Side-chain changes in a minibinder modelled against the chaperone NapD

The starting design was a helical minibinder of 91 residues, modelled with its second helix lying across the strands of the chaperone NapD from Desulfovibrionaceae and its third helix alongside. All structures here came from models, and the effects on binding were predicted from those modelled interfaces, not measured.

Target sequence: MAIASFIIHTTRQDLAGVKASLSQRRDATILPWESPPCLVAVIERPSKELERVEREFKATPGVLSVATAYLNIEDELGGEGAK

Starting binder sequence: GRRRVRRKILKQFERQFDQLVERVSRRKGGSERVLRRLARAFRRLMAIVMALVEMFAEEEGEEEEDEEEELRLIIRIIDKALREFEREVEE

Folding the sequences together gives this model.
Amino acid sequence: MAIASFIIHTTRQDLAGVKASLSQRRDATILPWESPPCLVAVIERPSKELERVEREFKATPGVLSVATAYLNIEDELGGEGAK
Amino acid sequence: GRRRVRRKILKQFERQFDQLVERVSRRKGGSERVLRRLARAFRRLMAIVMALVEMFAEEEGEEEEDEEEELRLIIRIIDKALREFEREVEE
Repeated sequence: MAIASFIIHTTRQDLAGVKASLSQRRDATILPWESPPCLVAVIERPSKELERVEREFKATPGVLSVATAYLNIEDELGGEGAK
Repeated sequence: GRRRVRRKILKQFERQFDQLVERVSRRKGGSERVLRRLARAFRRLMAIVMALVEMFAEEEGEEEEDEEEELRLIIRIIDKALREFEREVEE
């Protein structure tokens, strides 16, 4: 499993709706930020699925843009004692 | 500048997370289960902290006074997240 965070930009008008939509996800921790109107989404998923997750965020009504802020894949590498 | 503020945020987070580890270890011990939960909490908290640091860099305007206010807000959000994840580790 990888852990990634995304910055999701929206408008003040849409912030509550985008928060509600994204909070339905079981793989996400959502942290809204009012000024500027955006959300931090922390995702735990296999790294190969993260491109799909980003597309899903971009397709969410009210979302203006999505940027990746952080990615950690150590759990995907360390299961065989690589560290 | 901006690099100095980033360093302050990361230093503050490291200090607060170390205190969390100390508190949890005193109450729950240092079993493998507890250590795995602490490691997961750290990675999740780091993901939040790095996103907040990035947002602060995007927000940085020309006024130096706004930097101090944004720093205080970021620290409060980090503190809230730390307290929530501490509860999760102890459950």

At one end of the second helix, binder Arg40 and Arg43 formed salt bridges with target Glu44 and Asp75. In the middle, binder Ala47 and Ala51 faced target Val42 and Val40, while Met46 and Met50 rested on target Tyr70. Farther along, binder Leu52, Met55 and the third helix gathered around target Trp33. Each step below applied swaps to the binder that was then the current lead.

The first step combined Arg40Tyr, Met46Gln and Leu52Ile, and came out behind in the prediction. The variant could not be placed reliably on the target. Tyrosine lacks the charge that paired with target Glu44, and glutamine is a more polar partner for target Tyr70, but neither could be blamed alone.

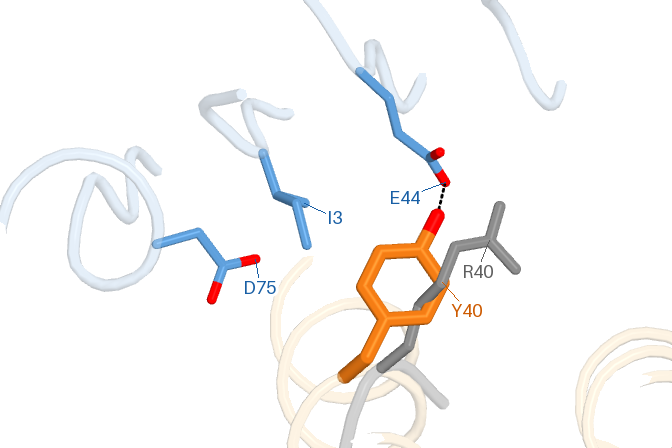
Arg40Tyr near target Ile3, Glu44 and Asp75, with the old side chain gray, the new one orange and target residues blue. The close-ups each come from a single predicted structure, whose polar contacts are dashed; some don't hold up in repeat predictions, and the text doesn't count them.

Arg43Lys with Leu73Gly came out ahead, and both swaps were kept. Lysine preserved the salt bridge to target Asp75 and the contact with target Ile3, though it left Asn72. Gly73 gave up leucine's contact with target Trp33. These lost contacts did not explain the predicted gain.

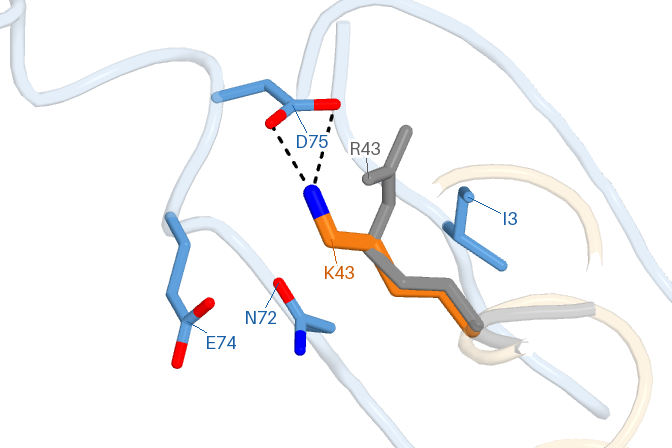
Arg43Lys beside target Ile3, Asn72, Glu74 and Asp75.

Met46Leu, Ala47Gly and Glu65Ala together fell behind the current lead, yielding no dependable model of the complex. Binder Glu65 had made no lasting target contact, whereas Met46 and Ala47 had both leaned on target Tyr70. Changing the two at once may have loosened that patch.

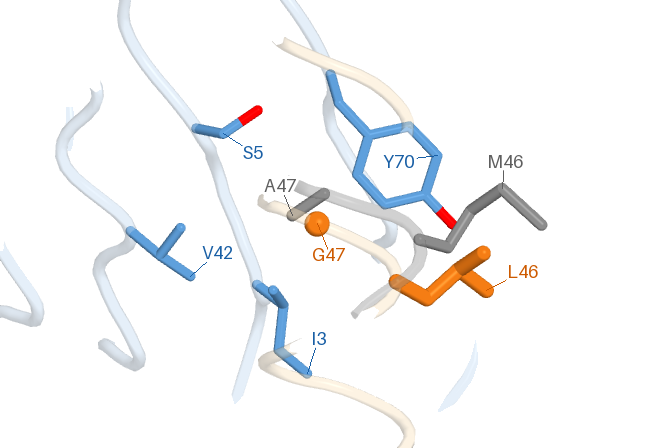
Ala47Gly and Met46Leu with target Ile3, Ser5, Val42 and Tyr70.

The prediction put Met55Val, Glu59Gln and Phe85Tyr ahead, making this variant the current lead. The compact valine retained target Ile7, Trp33 and Cys38 and added Pro36. In the binder's loop, Gln59 also met Pro36 and hydrogen-bonded to the backbone of target Ser35. Tyr85 made no steady contact, and binder Arg44 lost its hydrogen bond to target Thr29. A closer fit around Pro36 was a plausible source of the gain.

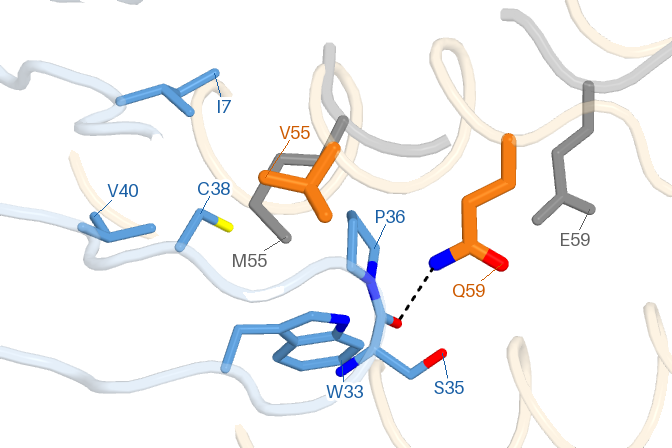
Met55Val and Glu59Gln among target Ile7, Trp33, Ser35, Pro36, Cys38 and Val40.

Lys43Leu with Ala47Gln came out far behind, and no trustworthy binding arrangement emerged. Leucine could not replace the salt bridge to target Asp75. Glutamine may also have been too large for a position where the binder's backbone came close enough to hydrogen-bond to target Ser5.

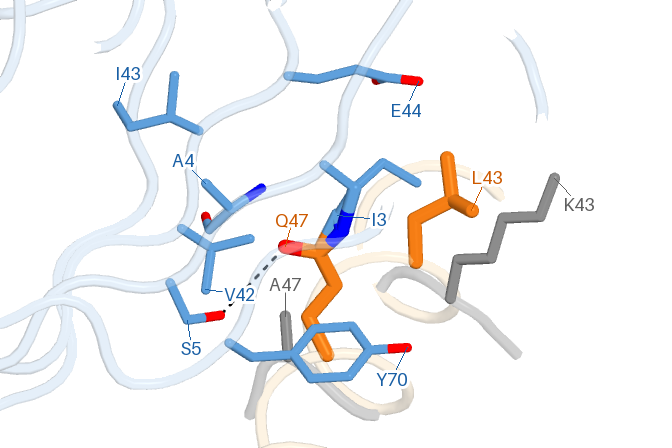
Ala47Gln and Lys43Leu near target Ile3, Ser5, Val42, Glu44 and Tyr70.

Arg44Lys, Ile48Val and Glu54Arg moved ahead in the prediction and were carried forward. Where Arg44 had only grazed the target, Lys44 laid its hydrocarbon stem on target Ile3 and Val42 and paired its charge with Glu44. Val48 stayed on target Leu31. Arg54 kept the contact with target Ile7 and added a hydrogen bond to the backbone of Thr68. Elsewhere, binder Lys43, Ile77 and Tyr85 gained contacts with target Glu74, Leu31 and Thr29, respectively, while Val55 left Trp33. The new polar pairings probably helped, although no swap was isolated.

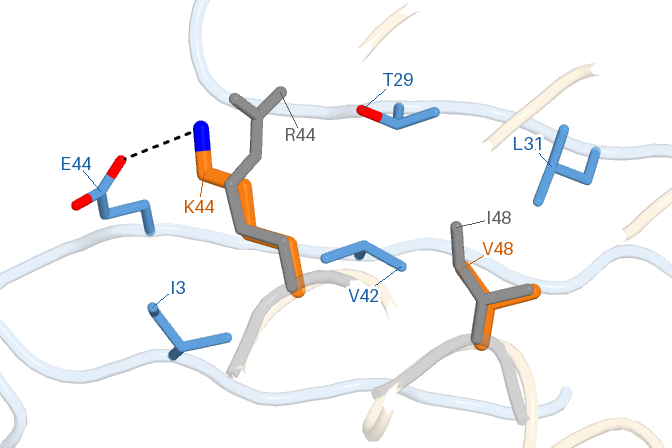
Arg44Lys and Ile48Val with target Ile3, Thr29, Leu31, Val42 and Glu44.

With Arg40His and Ala51Met, the design dropped far behind and could not be docked with confidence. Histidine is shorter than arginine and usually neutral, a poor substitute opposite target Glu44. Methionine needed much more room than the alanine that had sat against target Val40. Either could have unseated the helix.

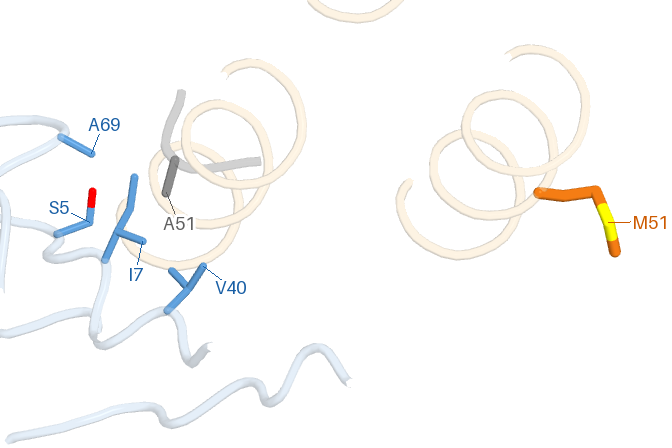
Ala51Met, laid onto the earlier design's pose, near target Ser5, Ile7, Val40 and Ala69.

Arg54Leu and Tyr85Trp left the design behind the current lead. Leucine touched target Ile7 and Ala69 but could not hydrogen-bond to the Thr68 backbone. Tryptophan rested on target Thr29 and Val42 without tyrosine's hydrogen bond to Thr29. Added nonpolar contact apparently did not repay the lost bonds.

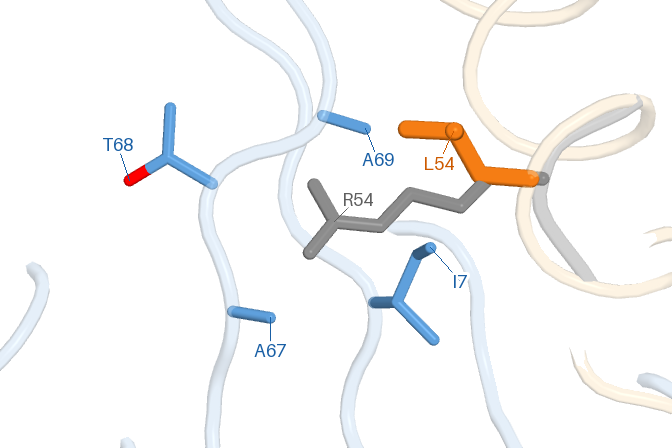
Arg54Leu beside target Ile7, Ala67, Thr68 and Ala69.

The step combining Lys43Ser, Gly73Val and Ile77Trp came out far behind. Serine hydrogen-bonded to target Asn72 but forfeited the salt bridges to Glu74 and Asp75. Val73 and Trp77 added packing around target Trp33 and Pro32, and binder Val55 regained Trp33, while Tyr85 came away from target Thr29. The missing charge was a likely cost, though the bulky tryptophan may also have shifted the third helix.

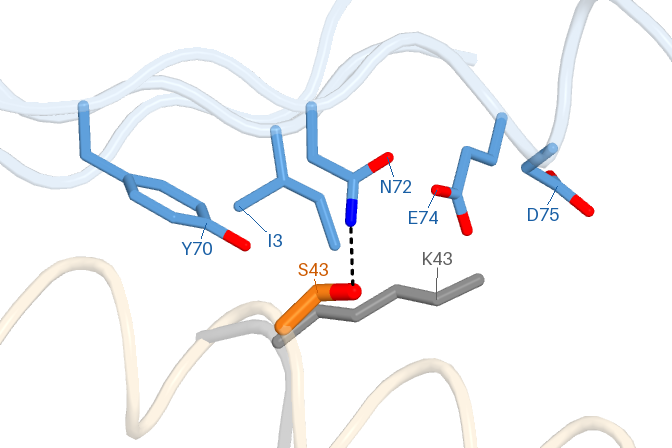
Lys43Ser with target Ile3, Tyr70, Asn72, Glu74 and Asp75.

Met46Ala paired with Arg54Tyr also trailed by a wide margin in the prediction. Alanine scarcely reached target Tyr70, whose ring methionine had packed against. Tyr54 lay on target Ile7 and Ala69 without bonding to Thr68, and binder Lys43 lost touch with target Asn72. Uncovering Tyr70 may have compounded the loss of arginine.

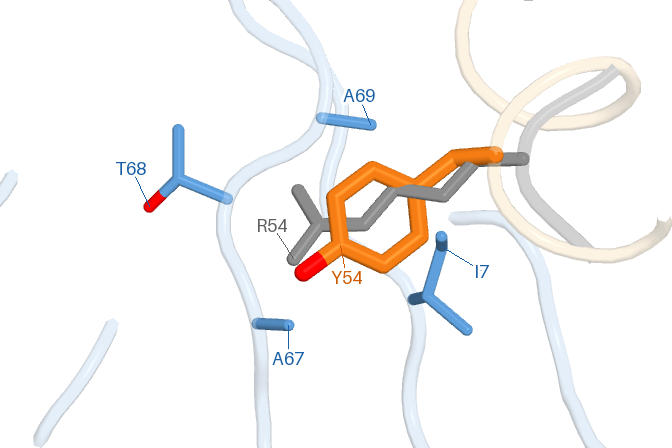
Arg54Tyr near target Ile7, Ala67, Thr68 and Ala69.

Arg54His, Glu70Gln and Ala81Val came out behind. Histidine, like leucine and tyrosine, touched target Ile7 and Ala69 but missed the Thr68 backbone, suggesting that arginine's long reach and hydrogen-bonding tip mattered. Binder Gln70 made no stable contact. Val81 met target Leu31, but binder Ile77 left it, and Lys44 lost its hold on target Val42 and Glu44.

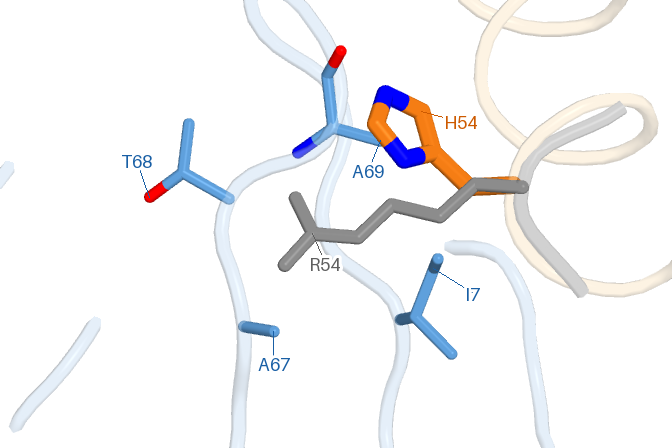
Arg54His against target Ile7, Ala67, Thr68 and Ala69.

The prediction placed Lys44Gln, Val48Phe and Ile74Val far behind, with no reliable position for the binder. Glutamine removed a charge facing target Glu44, phenylalanine may have crowded target Leu31, and valine offered less surface to target Trp33. Their effects could not be separated.

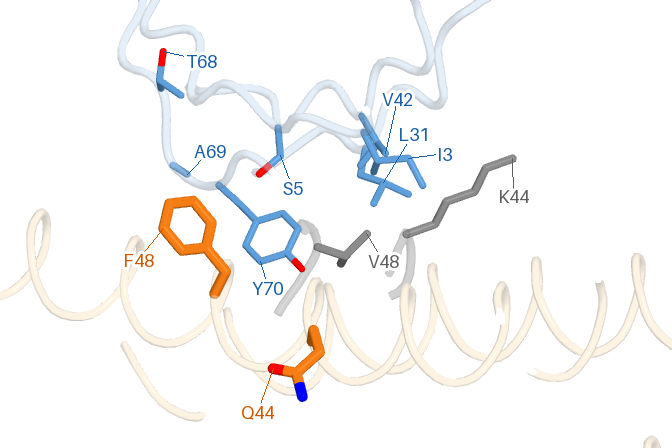
Val48Phe and Lys44Gln, laid onto the earlier design's pose, near target Ile3, Leu31, Val42 and Tyr70.

Ala47Gly with Glu63Thr came out ahead and became the current lead. Binder position 63, in a loop, made no steady contact before or after. Glycine kept the backbone hydrogen bond to target Ser5 but shed alanine's contacts with Val42 and Tyr70. Binder Ala51, Val55 and Lys80 now packed against target Ile7, Trp33 and Leu31, respectively, as though losing the methyl group had let the helix settle. The earlier setback with Ala47Gly may therefore have reflected its companion swaps or the different lead.

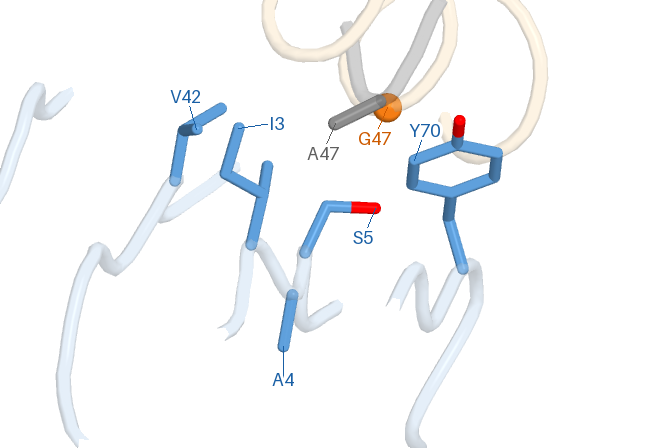
Ala47Gly facing target Ile3, Ala4, Ser5, Val42 and Tyr70.

Gln12His, Glu60Pro and Glu70Thr pulled ahead in the prediction, and all were retained. Binder Thr70 packed against target Trp33, which glutamate had only brushed, while binder Arg54 gave up a contact with target Ala69. Threonine's methyl group may suit the indole ring better than a carboxylate. His12 and Pro60 had no steady target contacts, so any contribution from them was presumably indirect.

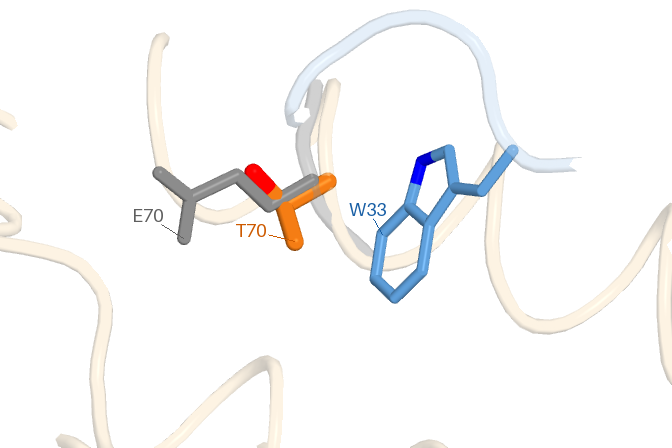
Glu70Thr beside target Trp33.

Lys44Leu, Val48Tyr and Ile77Met came out far behind. Leucine kept the contacts with target Ile3 and Val42 but lost the salt bridge to Glu44. Tyr48 stretched from target Leu31 to Val40, and Met77 held Trp33 but not Leu31. Binder Ala51, Val55 and Thr70 lost their respective contacts with target Ile7, Pro36 and Trp33, consistent with the large ring prying the surfaces apart.

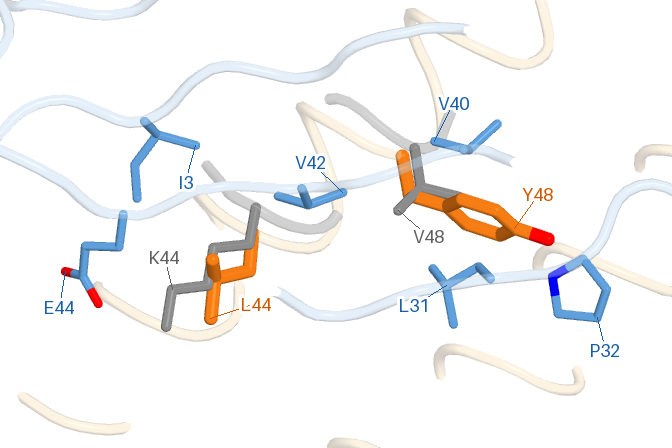
Val48Tyr and Lys44Leu among target Ile3, Leu31, Pro32, Val40, Val42 and Glu44.

Met46Lys, Lys80Glu and Glu84Met came out about level with the current lead and were not adopted. Lysine's long stem packed on target Tyr70 as methionine had. Glu80 stayed on target Leu31 and removed a positive charge near target Lys19, while Met84 settled against target Thr29. These changes brought no clear net gain in the prediction.

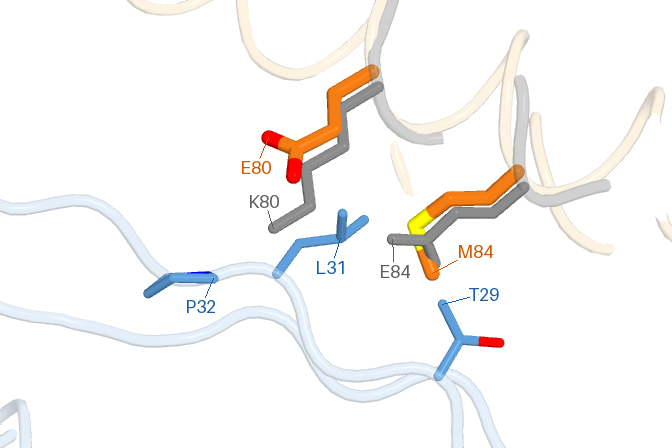
Lys80Glu and Glu84Met near target Thr29, Leu31 and Pro32.

The best design overall was thus the lead formed by adding Gln12His, Glu60Pro and Glu70Thr to the previously retained swaps. It came out far ahead of the starting design in the prediction, with a confidently modelled interface.

Final binder sequence: GRRRVRRKILKHFERQFDQLVERVSRRKGGSERVLRRLARAFKKLMGVVMALVRVFAEQPGETEEDEEETLRGIIRIIDKALREYEREVEE

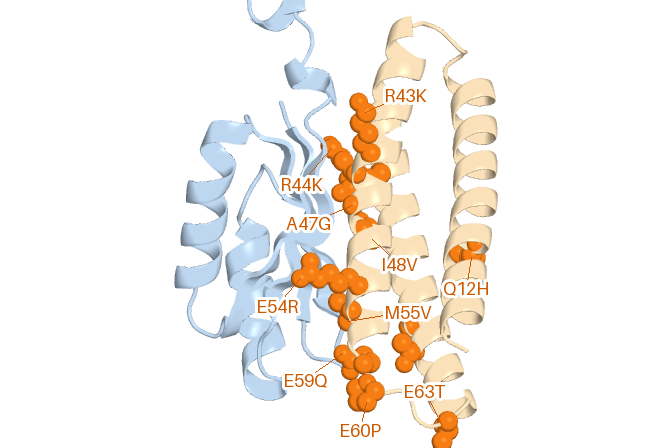
The whole final complex, with the target pale blue, the binder pale orange and side chains that differ from the start as orange spheres.

Although swaps were always tested in groups, the predictions favored a consistent pattern. Binder positions 40, 43 and 44 did best with long, positively charged side chains facing target Glu44, Glu74 and Asp75. The middle of the helix suited small residues: glycine at 47 against target Ser5, valine at 48 on Leu31 and alanine at 51 on Val40. Position 46 was best served by a long, unbranched side chain on target Tyr70, which binder Met50 also covered. Arginine was preferred at 54, reaching the target's Thr68 backbone, and tyrosine at 85, bonding to its Thr29. Binder Leu52, Val55, Thr70, Ile74 and Ile77 supplied modestly sized packing partners for target Trp33, with Val55 and Gln59 meeting Pro36. The predictions argued against neutralizing the basic cluster, putting bulk at 47, 48 or 51, or trading hydrogen bonds for extra nonpolar contact.